The binder covers a patch of an Arm DNA-binding domain-containing protein from Gammaproteobacteria, where several strands lie beside a helix. Aromatic and aliphatic side chains fill the middle of this surface, with charged ones around its rim.

Target sequence: MPLSDTAARQAKFTGKQQKLSDEKGLFLLITSSGKYWRLKFRFGGKEKVLALGVYPEVSLKDARVKREEARRLMASIQVLPESRAR

Starting design, an 88-residue helical minibinder: QNEFDELFLAKLRRVFAKTSDVSRLFIGAQLAYSEVFDLLRSRPGVSREEIRRFRRSAYRIARRLFRSSGVSSAEAKRLARRVLSTVQ

Co-folded model of the target and the binder:
Amino acid sequence: MPLSDTAARQAKFTGKQQKLSDEKGLFLLITSSGKYWRLKFRFGGKEKVLALGVYPEVSLKDARVKREEARRLMASIQVLPESRAR
Amino acid sequence: QNEFDELFLAKLRRVFAKTSDVSRLFIGAQLAYSEVFDLLRSRPGVSREEIRRFRRSAYRIARRLFRSSGVSSAEAKRLARRVLSTVQ
């Protein structure tokens, strides 16, 4: 089930970190210091996490836009090829 | 020895050449850091000291490039720290 605006707004830190999942790897991390948008993805068989912003400065709608932008960047960012002599 | 620093710098420069939007720079920087860190950790026999040295260098490299993009010194430091926090 995708995350709702109501769930994001009403979530409270209860003494233990909590993740509220959306779709396609996006989740909201609830901590004692705030609520943080994160994007989970896999690279080389390892799970990785990107920071996308802070709720509510970044809304749920904005976080989803940033997720799509990050996914496009992963597919299209041109960095120098890894060079290895073999 | 500096091959990972140079690789990170090269990947970061390509991100910074394609956009001036700080949000995109931050996302791209996290991706670049994560990729190079993975390569470093994959090296047989890599030590914790080598990893710490790379993390210090990566912080300085990222901070410098964020400053060159026009953000304040304080914001560049904050963004660079956050870039390095993306690895689990």
């Amino acid at each position: 089930m995708p995350l709702s605006d109501t769930a994001a707004r009403q979530a409270k830190f209860t003494g233990k970190q909590q993740k509220l999942s959306d779709e396609k790897g996006l989740f909201l991390l609830i901590t004692s210091s705030g609520k943080y948008w994160r994007l989970k993805f896999r690279f080389g068989g390892k799970e990785k996490v990107l920071a996308l912003g802070v709720y509510p400065e970044v809304s749920l709608k904005d976080a989803r836009v940033k997720r799509e932008e990050a996914r496009r960047l992963m597919a299209s960012i041109q960095v120098l090829p890894e060079s290895r002599a073999r | 020895q500096n091959e990972f620093d140079e690789l990170f710098l090269a990947k970061l420069r390509r991100v910074f050449a394609k956009t001036s939007d700080v949000s995109r720079l931050f996302i791209g920087a996290q991706l670049a850091y994560s990729e190079v860190f993975d390569l470093l950790r994959s090296r047989p026999g890599v030590s914790r000291e080598e990893i710490r040295r790379f993390r210090r260098s990566a912080y300085r490299i990222a901070r410098r490039l964020f400053r060159s993009s026009g953000v304040s010194s304080a914001e560049a430091k904050r963004l660079a720290r956050r870039v390095l926090s993306t690895v689990q």

All structures and outcomes here come from computation, and none is measured in an experiment. Each mutant is made from the running best, initially the starting design, and compared with it.

Q: Is the mutant with K11L and Q30L predicted to be beneficial, detrimental or neutral for binding?

A: Detrimental. Binder Lys11, in helix 1, only grazes the target. Gln30, in helix 2, lies against target Leu50 and Ala51 and hydrogen-bonds to the Ala51 backbone. The mutant cannot be placed reliably on the target. Leucine's side chain cannot make that bond, a plausible cause, though the mutations are not separated.

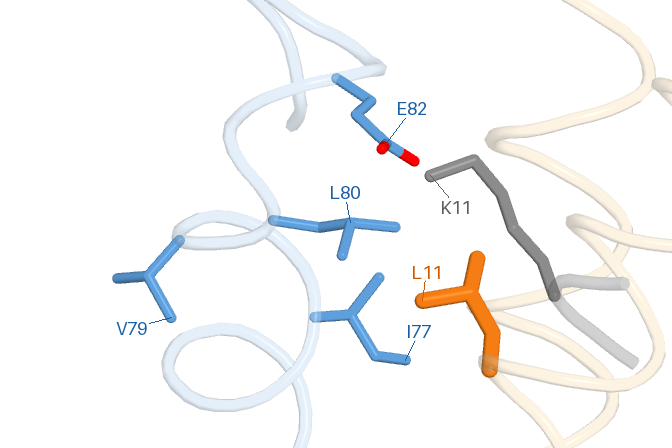
K11L beside target Ile77, Val79, Leu80 and Glu82, with the old side chain gray, the new one orange and target residues blue. In every panel, a dashed line is a polar contact in that particular model; some don't hold up in repeat predictions, and the text doesn't count them.

Q: Is the target expected to be bound less tightly after A10E and D38N?

A: Yes, less tightly. Binder Ala10, in helix 1, has no lasting target contact, while Asp38, in helix 2, forms a salt bridge with target Lys48. Asparagine keeps the shape of aspartate but drops its charge. With no dependable model of the complex, the cost cannot be divided between that change and the added glutamate.

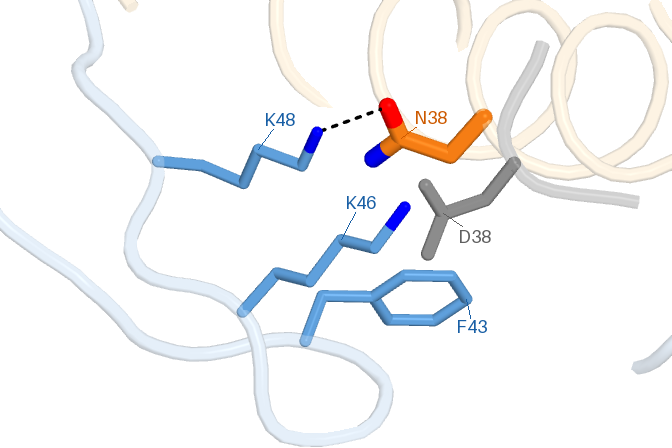
D38N near target Phe43, Lys46 and Lys48.

Q: Would the binder be predicted to bind better or worse after R24A and I27S?

A: Much worse. In binder helix 2, Arg24 forms a salt bridge with target Glu69, and Ile27 nestles against target Leu52, Ala70 and Leu73. The mutant finds no clear binding position. A small, polar serine probably leaves that hydrophobic patch poorly covered, although Arg24 is shortened at the same time.

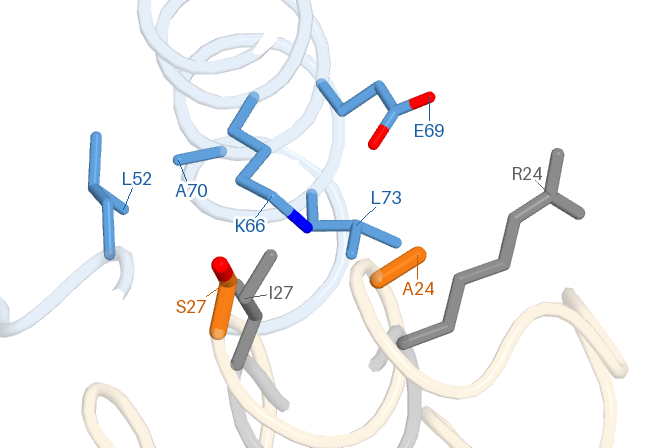
I27S and R24A with target Leu52, Lys66, Glu69, Ala70 and Leu73.

Q: How does predicted binding shift, if at all, with S23R and R24F?

A: It shifts downward. Binder Ser23, in helix 2, hydrogen-bonds to target Lys66, and Arg24 pairs with target Glu69. The mutant's placement is uncertain. Arginine at 23 would bring a positive charge close to the lysine, and phenylalanine at 24 may be too bulky, so either could be responsible.

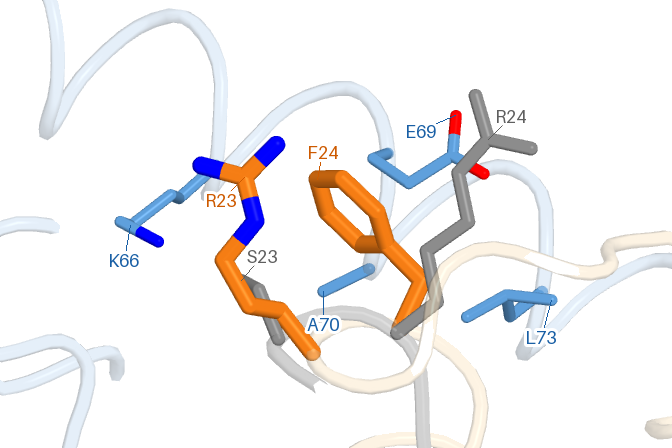
R24F and S23R facing target Lys66, Glu69, Ala70 and Leu73.

Q: Is the mutant with L31Y and R82H a gain, a loss or neutral for predicted binding?

A: A loss. Binder Leu31, in helix 2, sits in a hydrophobic hollow lined by target Phe41, Leu50, Leu73, Met74 and Ile77. Arg82, in helix 4, merely brushes target Ala51. No trustworthy complex emerges. Tyrosine's larger ring and polar hydroxyl probably suit the hollow poorly, though R82H may contribute.

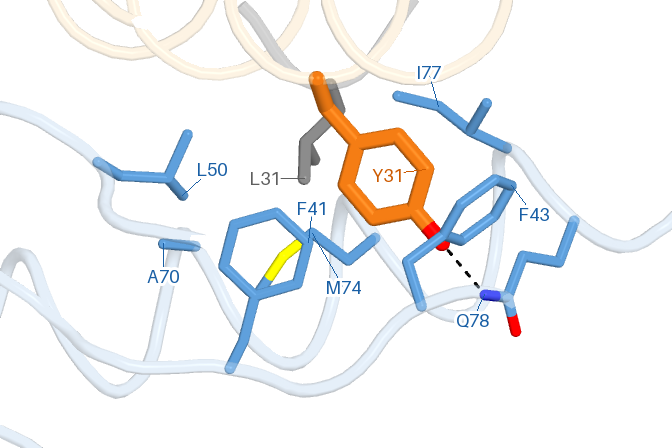
L31Y among target Phe41, Phe43, Leu50, Met74 and Ile77.

Q: In the computational model, do K18Q and S34Q tighten or loosen the complex?

A: They tighten it. Binder Ser34, in helix 2, hydrogen-bonds to target Lys48, whereas the longer Gln34 bonds to the backbone of target Val49. Binder Thr86, in helix 4, gains a bond to that backbone too. In helix 1, Lys18 grazes target Ser76 and Gln18 has no stable contact. The contacts suggest that gripping the strand's backbone helps, without isolating S34Q. Both mutations enter the running best.

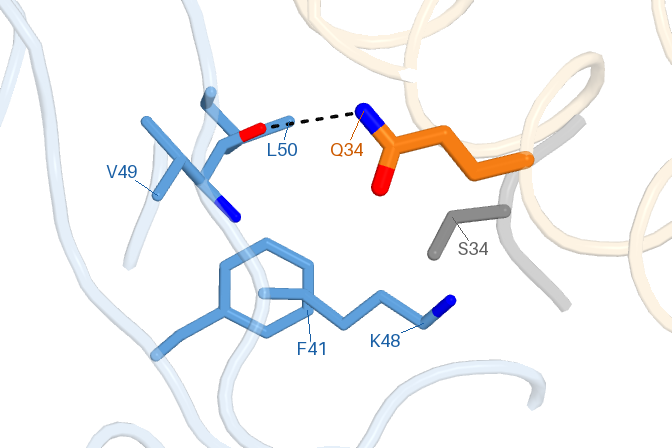
S34Q beside target Phe41, Lys48, Val49 and Leu50.

Q: Which label fits the predicted effect of R24N and Q30A: beneficial, detrimental or neutral?

A: Strongly detrimental. In the running best, binder Arg24 only skims target Glu69 and Leu73, while Gln30 still bonds to the backbone of target Ala51. The mutant has no reliable position on the target. Alanine can neither make that side-chain bond nor cover as much of the strand, so Q30A is the likelier cause.

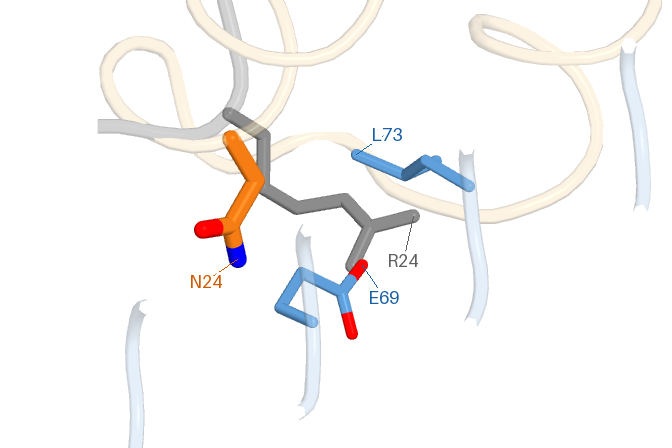
R24N near target Glu69 and Leu73.

Q: Will the target be bound less tightly, by prediction, after I27F and E35Y?

A: Yes, far less tightly. Binder Ile27 fits against target Leu52, Ala70 and Leu73, and Glu35, further along helix 2, touches target Val79. The model cannot settle on a complex. Phenylalanine is hydrophobic too, but its rigid ring may crowd a space that suits isoleucine. The tyrosine's share is unknown.

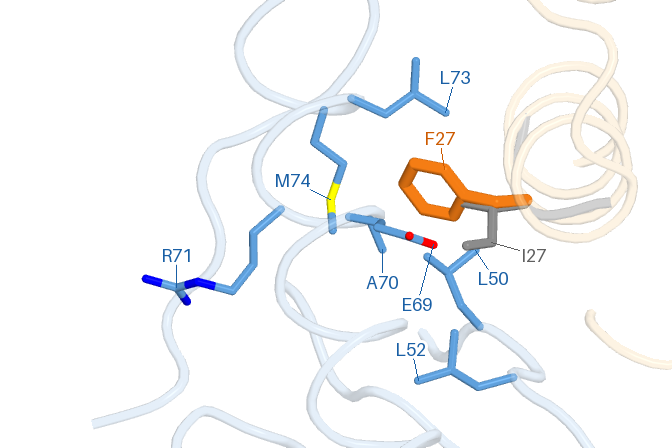
I27F, with the mutant laid onto the earlier design's pose, among target Leu50, Leu52, Ala70, Leu73 and Met74.

Q: Should we expect better or worse binding after E35Q and T86M?

A: Better. Binder Gln35 keeps the glutamate's contact with target Val79 and adds Phe43. Met86 gives up the threonine's backbone bond but lies across target Arg38, Val49 and Ala51. Binder Asp38 gains a salt bridge to target Lys46, and binder Lys11 and Leu39 reach target Val79, while binder Phe26 leaves target Ala51. Removing a charge beside an aromatic ring and extending a nonpolar side chain over the strands could each help. Both mutations are carried forward.

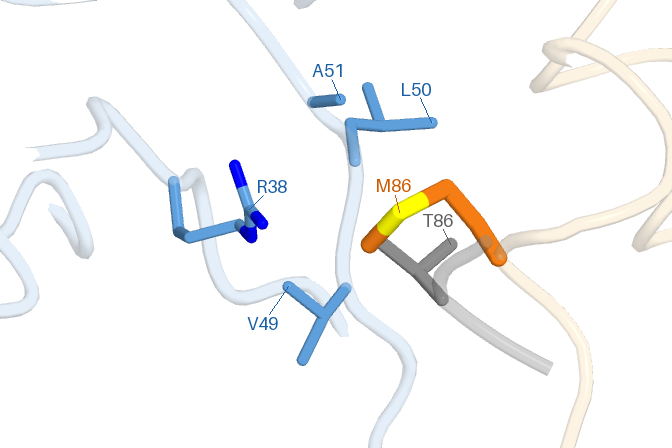
T86M against target Arg38, Val49, Leu50 and Ala51.

Q: What shift in predicted binding, if any, follows L31S and M86D?

A: A steep shift downward. Binder Leu31 touches target Phe41, Leu50, Ala70, Leu73 and Met74, and of these Ser31 retains only Leu50. Asp86 holds none of the methionine's contacts, despite the positive target Arg38 nearby. Other contacts rearrange, with binder Gln35 leaving target Val79. Both mutations replace nonpolar bulk with a short polar group, which probably leaves hydrophobic surface uncovered.

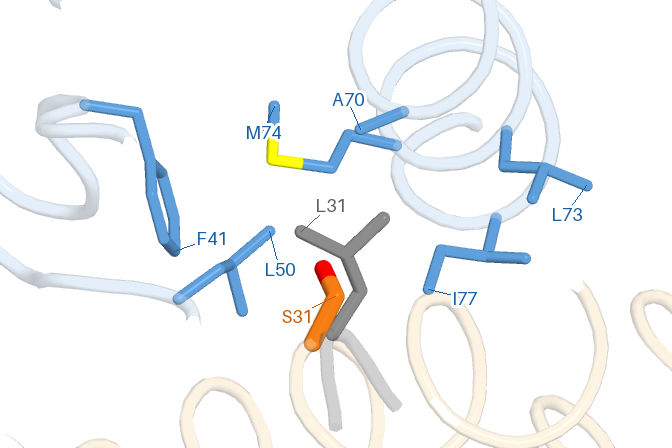
L31S with target Phe41, Leu50, Ala70, Leu73, Met74 and Ile77.

Q: Does the mutant with Q18S and R43D count as a predicted gain, a loss or neutral?

A: A loss. Binder Gln18 by now hydrogen-bonds to target Ser76, whereas Ser18 only brushes target Leu73. In a binder loop, Arg43 scarcely meets the target and Asp43 makes no persistent contact. Binder Lys11, Gln35 and Leu39 all leave target Val79. Serine may be too short for the bond, but the charge reversal could also matter.

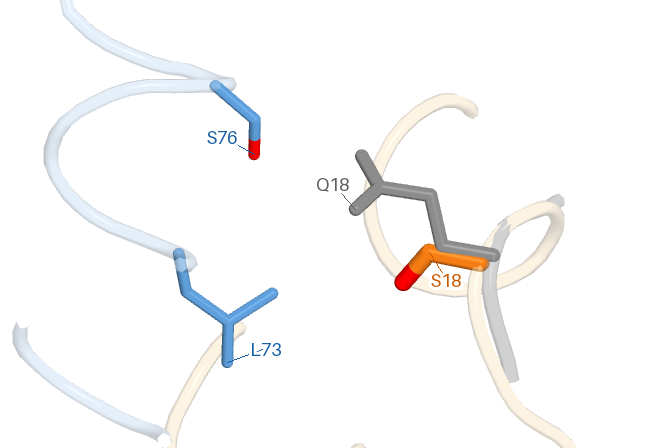
Q18S near target Leu73 and Ser76.

Q: Do Q1M and R24V tighten or loosen the modelled complex?

A: They tighten it. Binder residue 1 has no steady contact as glutamine or methionine. Arg24, salt-bridged to target Glu69 in the current running best, becomes a valine that just grazes Glu69 and target Leu73. Binder Gln18 gains a hydrogen bond to target Arg72, while Lys11, Gln35 and Leu39 lose touch with target Val79. These contacts do not readily explain the gain, but the salt bridge is evidently dispensable. Both mutations join the running best.

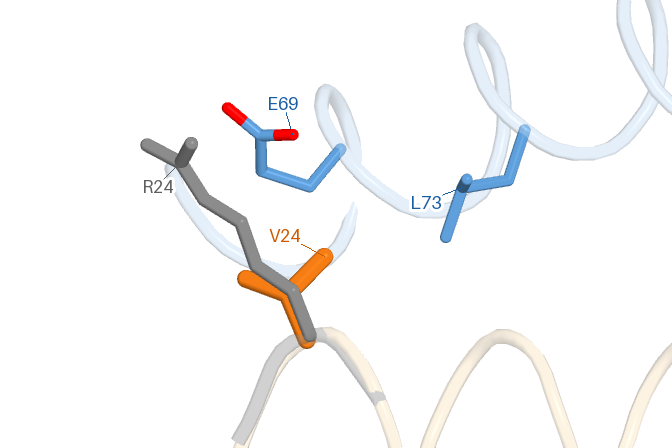
R24V beside target Glu69 and Leu73.

Q: Is the predicted effect of Q35A and D38I beneficial, detrimental or neutral?

A: Neutral. Binder Gln35 touches target Phe43 and Ile77, and Ala35 touches Phe43 and Val79. Ile38 loses the aspartate's salt bridges to target Lys46 and Lys48 but rests against those lysines and Phe43. Binder Gln34 gains contact with target Phe41, and binder Gln18 loses its bond to target Arg72. Nonpolar packing may make up for the lost charge pairing. The running best is unchanged.

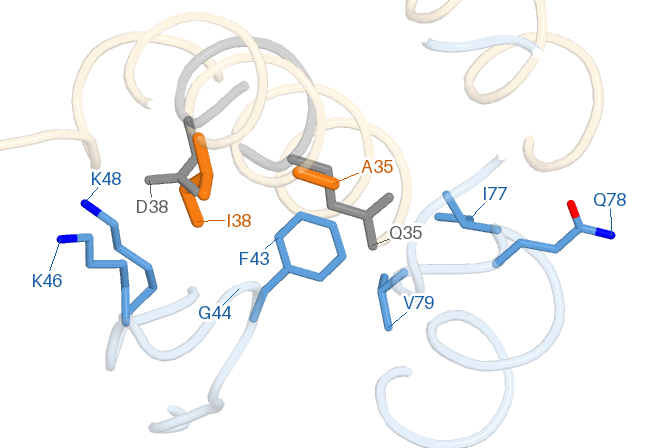
D38I and Q35A with target Phe43, Lys46, Lys48, Ile77 and Val79.

Q: Is the target expected to be held less tightly after Q35I?

A: No, more tightly. Binder Gln35 touches target Phe43 and Ile77, while Ile35 packs against Phe43 alone. Neighbouring Leu31 exchanges target Leu50 for Ile77. This mutation is made by itself, so it earns the credit, probably because a branched hydrocarbon suits the aromatic ring better than a polar amide does. The mutant becomes the running best.

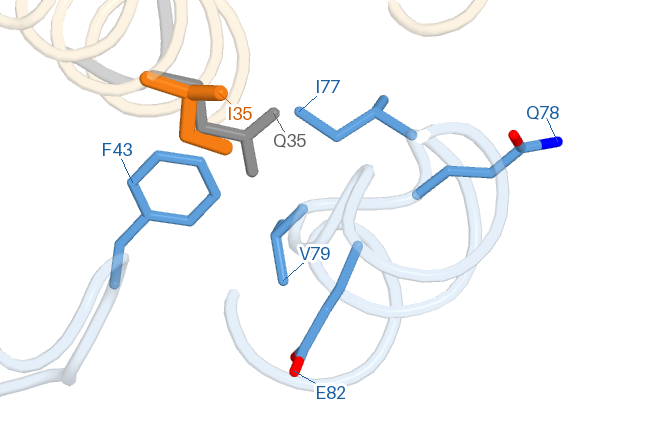
Q35I near target Phe43, Ile77, Gln78 and Val79.

Q: Would predicted binding be better or worse after E6R and S47T?

A: Neither, it should be similar. Binder position 6 is in helix 1 and position 47 is in a loop, and neither engages the target steadily before or after, which probably explains the tolerance. The mutations are not kept.

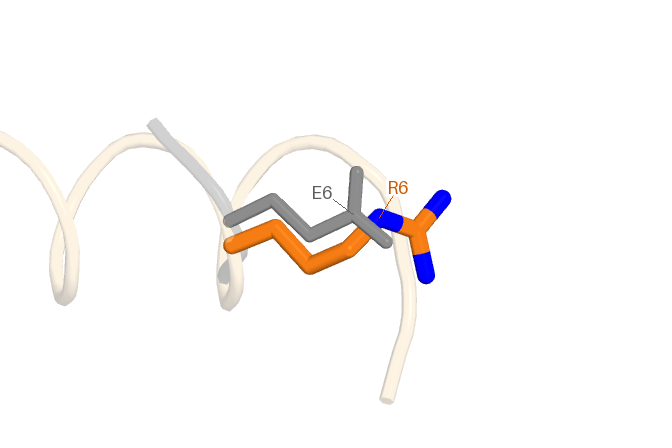
E6R, with no target residue close enough to be drawn.

Q: How does computed binding shift, if at all, with E6R alone?

A: It does not shift appreciably. Binder Arg6, like Glu6, stays clear of the target, although binder Ile35 picks up a contact with target Gln78. Charge at this position seems to matter little, and the running best stays as it is.

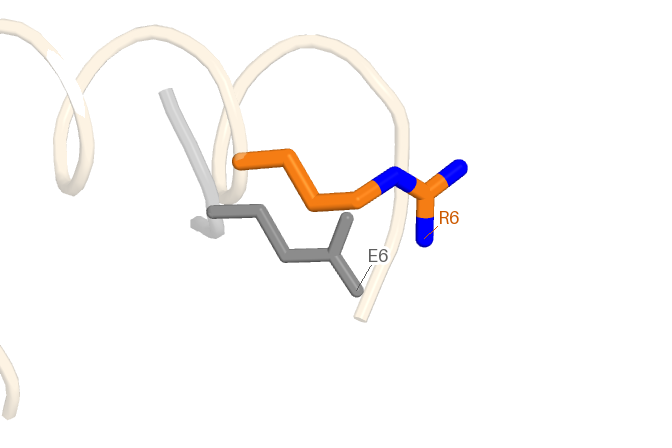
E6R in close-up, with no target residue within drawing range.

Q: For predicted binding, is the mutant with K11L and I27F a gain, a loss or neutral?

A: A large loss. Binder Lys11 now hydrogen-bonds to the backbone of target Ile77, and Ile27 rests on target Leu52, Lys66 and Ala70. No convincing complex is found. Leucine cannot make the lysine's bond, and phenylalanine may again be too large. Each mutation appears in an earlier losing pair, but neither is tested alone.

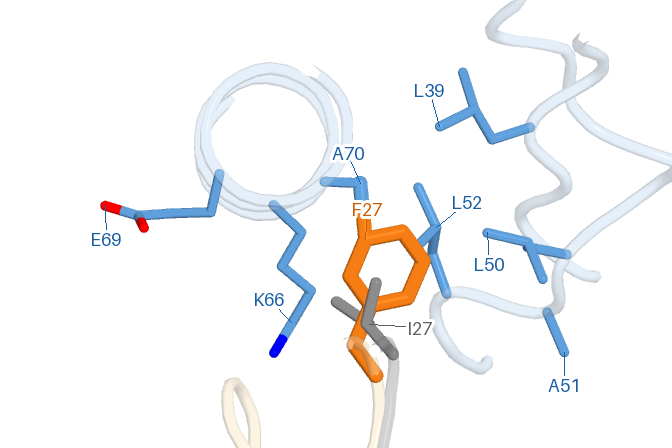
I27F among target Leu50, Ala51, Leu52, Lys66, Glu69 and Ala70.

Q: In the model, does Q34R tighten or loosen the complex?

A: It loosens it greatly. Binder Arg34 keeps the glutamine's hydrogen bond to the backbone of target Val49. Binder Met86 loses target Ala51, and binder Lys11 gains packing against target Ile77. Such modest changes do not account for the size of the drop. One possibility is that a long, positive side chain sits badly beside target Lys48.

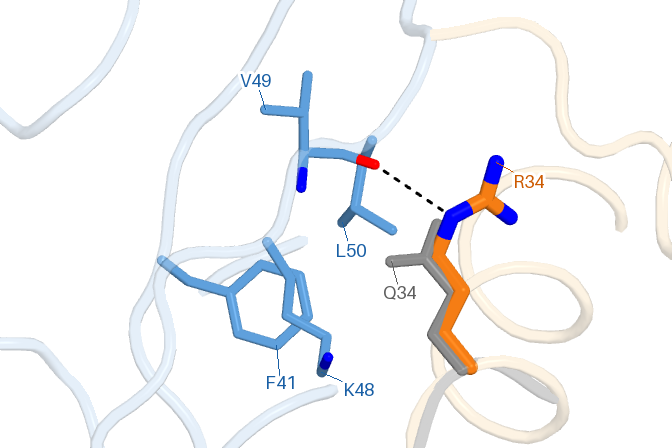
Q34R beside target Phe41, Lys48, Val49 and Leu50.

The best design overall is the Q35I mutant, which differs from the start by Q1M, K18Q, R24V, S34Q, E35I and T86M. It is predicted to bind far better than the starting design, with a confidently modelled interface.

Final sequence: MNEFDELFLAKLRRVFAQTSDVSVLFIGAQLAYQIVFDLLRSRPGVSREEIRRFRRSAYRIARRLFRSSGVSSAEAKRLARRVLSMVQ

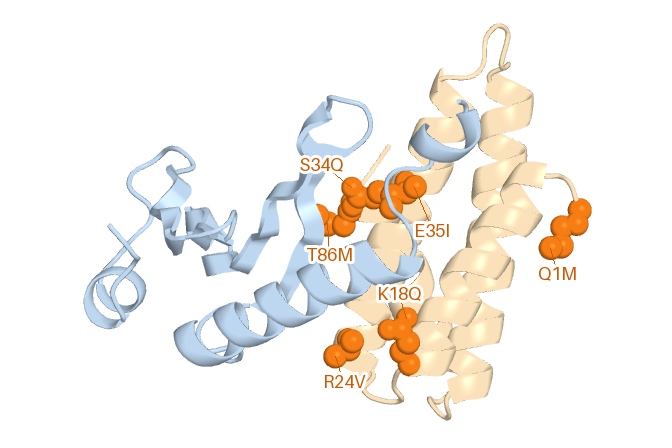
The whole final complex, with the target pale blue, the binder pale orange and side chains that differ from the start as orange spheres.

Against this target, the predictions favor a binder whose helix 2 supplies medium-sized aliphatic side chains: Ile27 against target Leu52 and Ala70, Leu31 among target Phe41, Leu73, Met74 and Ile77, and Ile35 and Leu39 on target Phe43. Alongside them, uncharged Gln30 and Gln34 bond to the backbone of target Ala51 and Val49, and binder Met86 covers target Arg38 and Ala51.

Around the rim, the favored design bonds Lys11 to the backbone of target Ile77, Gln18 to target Arg72 and Ser76, and Ser23 to target Lys66. Binder Asp38 pairs with target Lys46 and Lys48, though isoleucine is tolerated there alongside Ala35, and position 24 needs no salt bridge.

The clearest thing to avoid is arginine at binder position 34. On the weaker evidence of paired mutations, the predictions also disfavor aromatic rings or serine at 27 and 31, loss of the amide at 30, and aspartate at 86.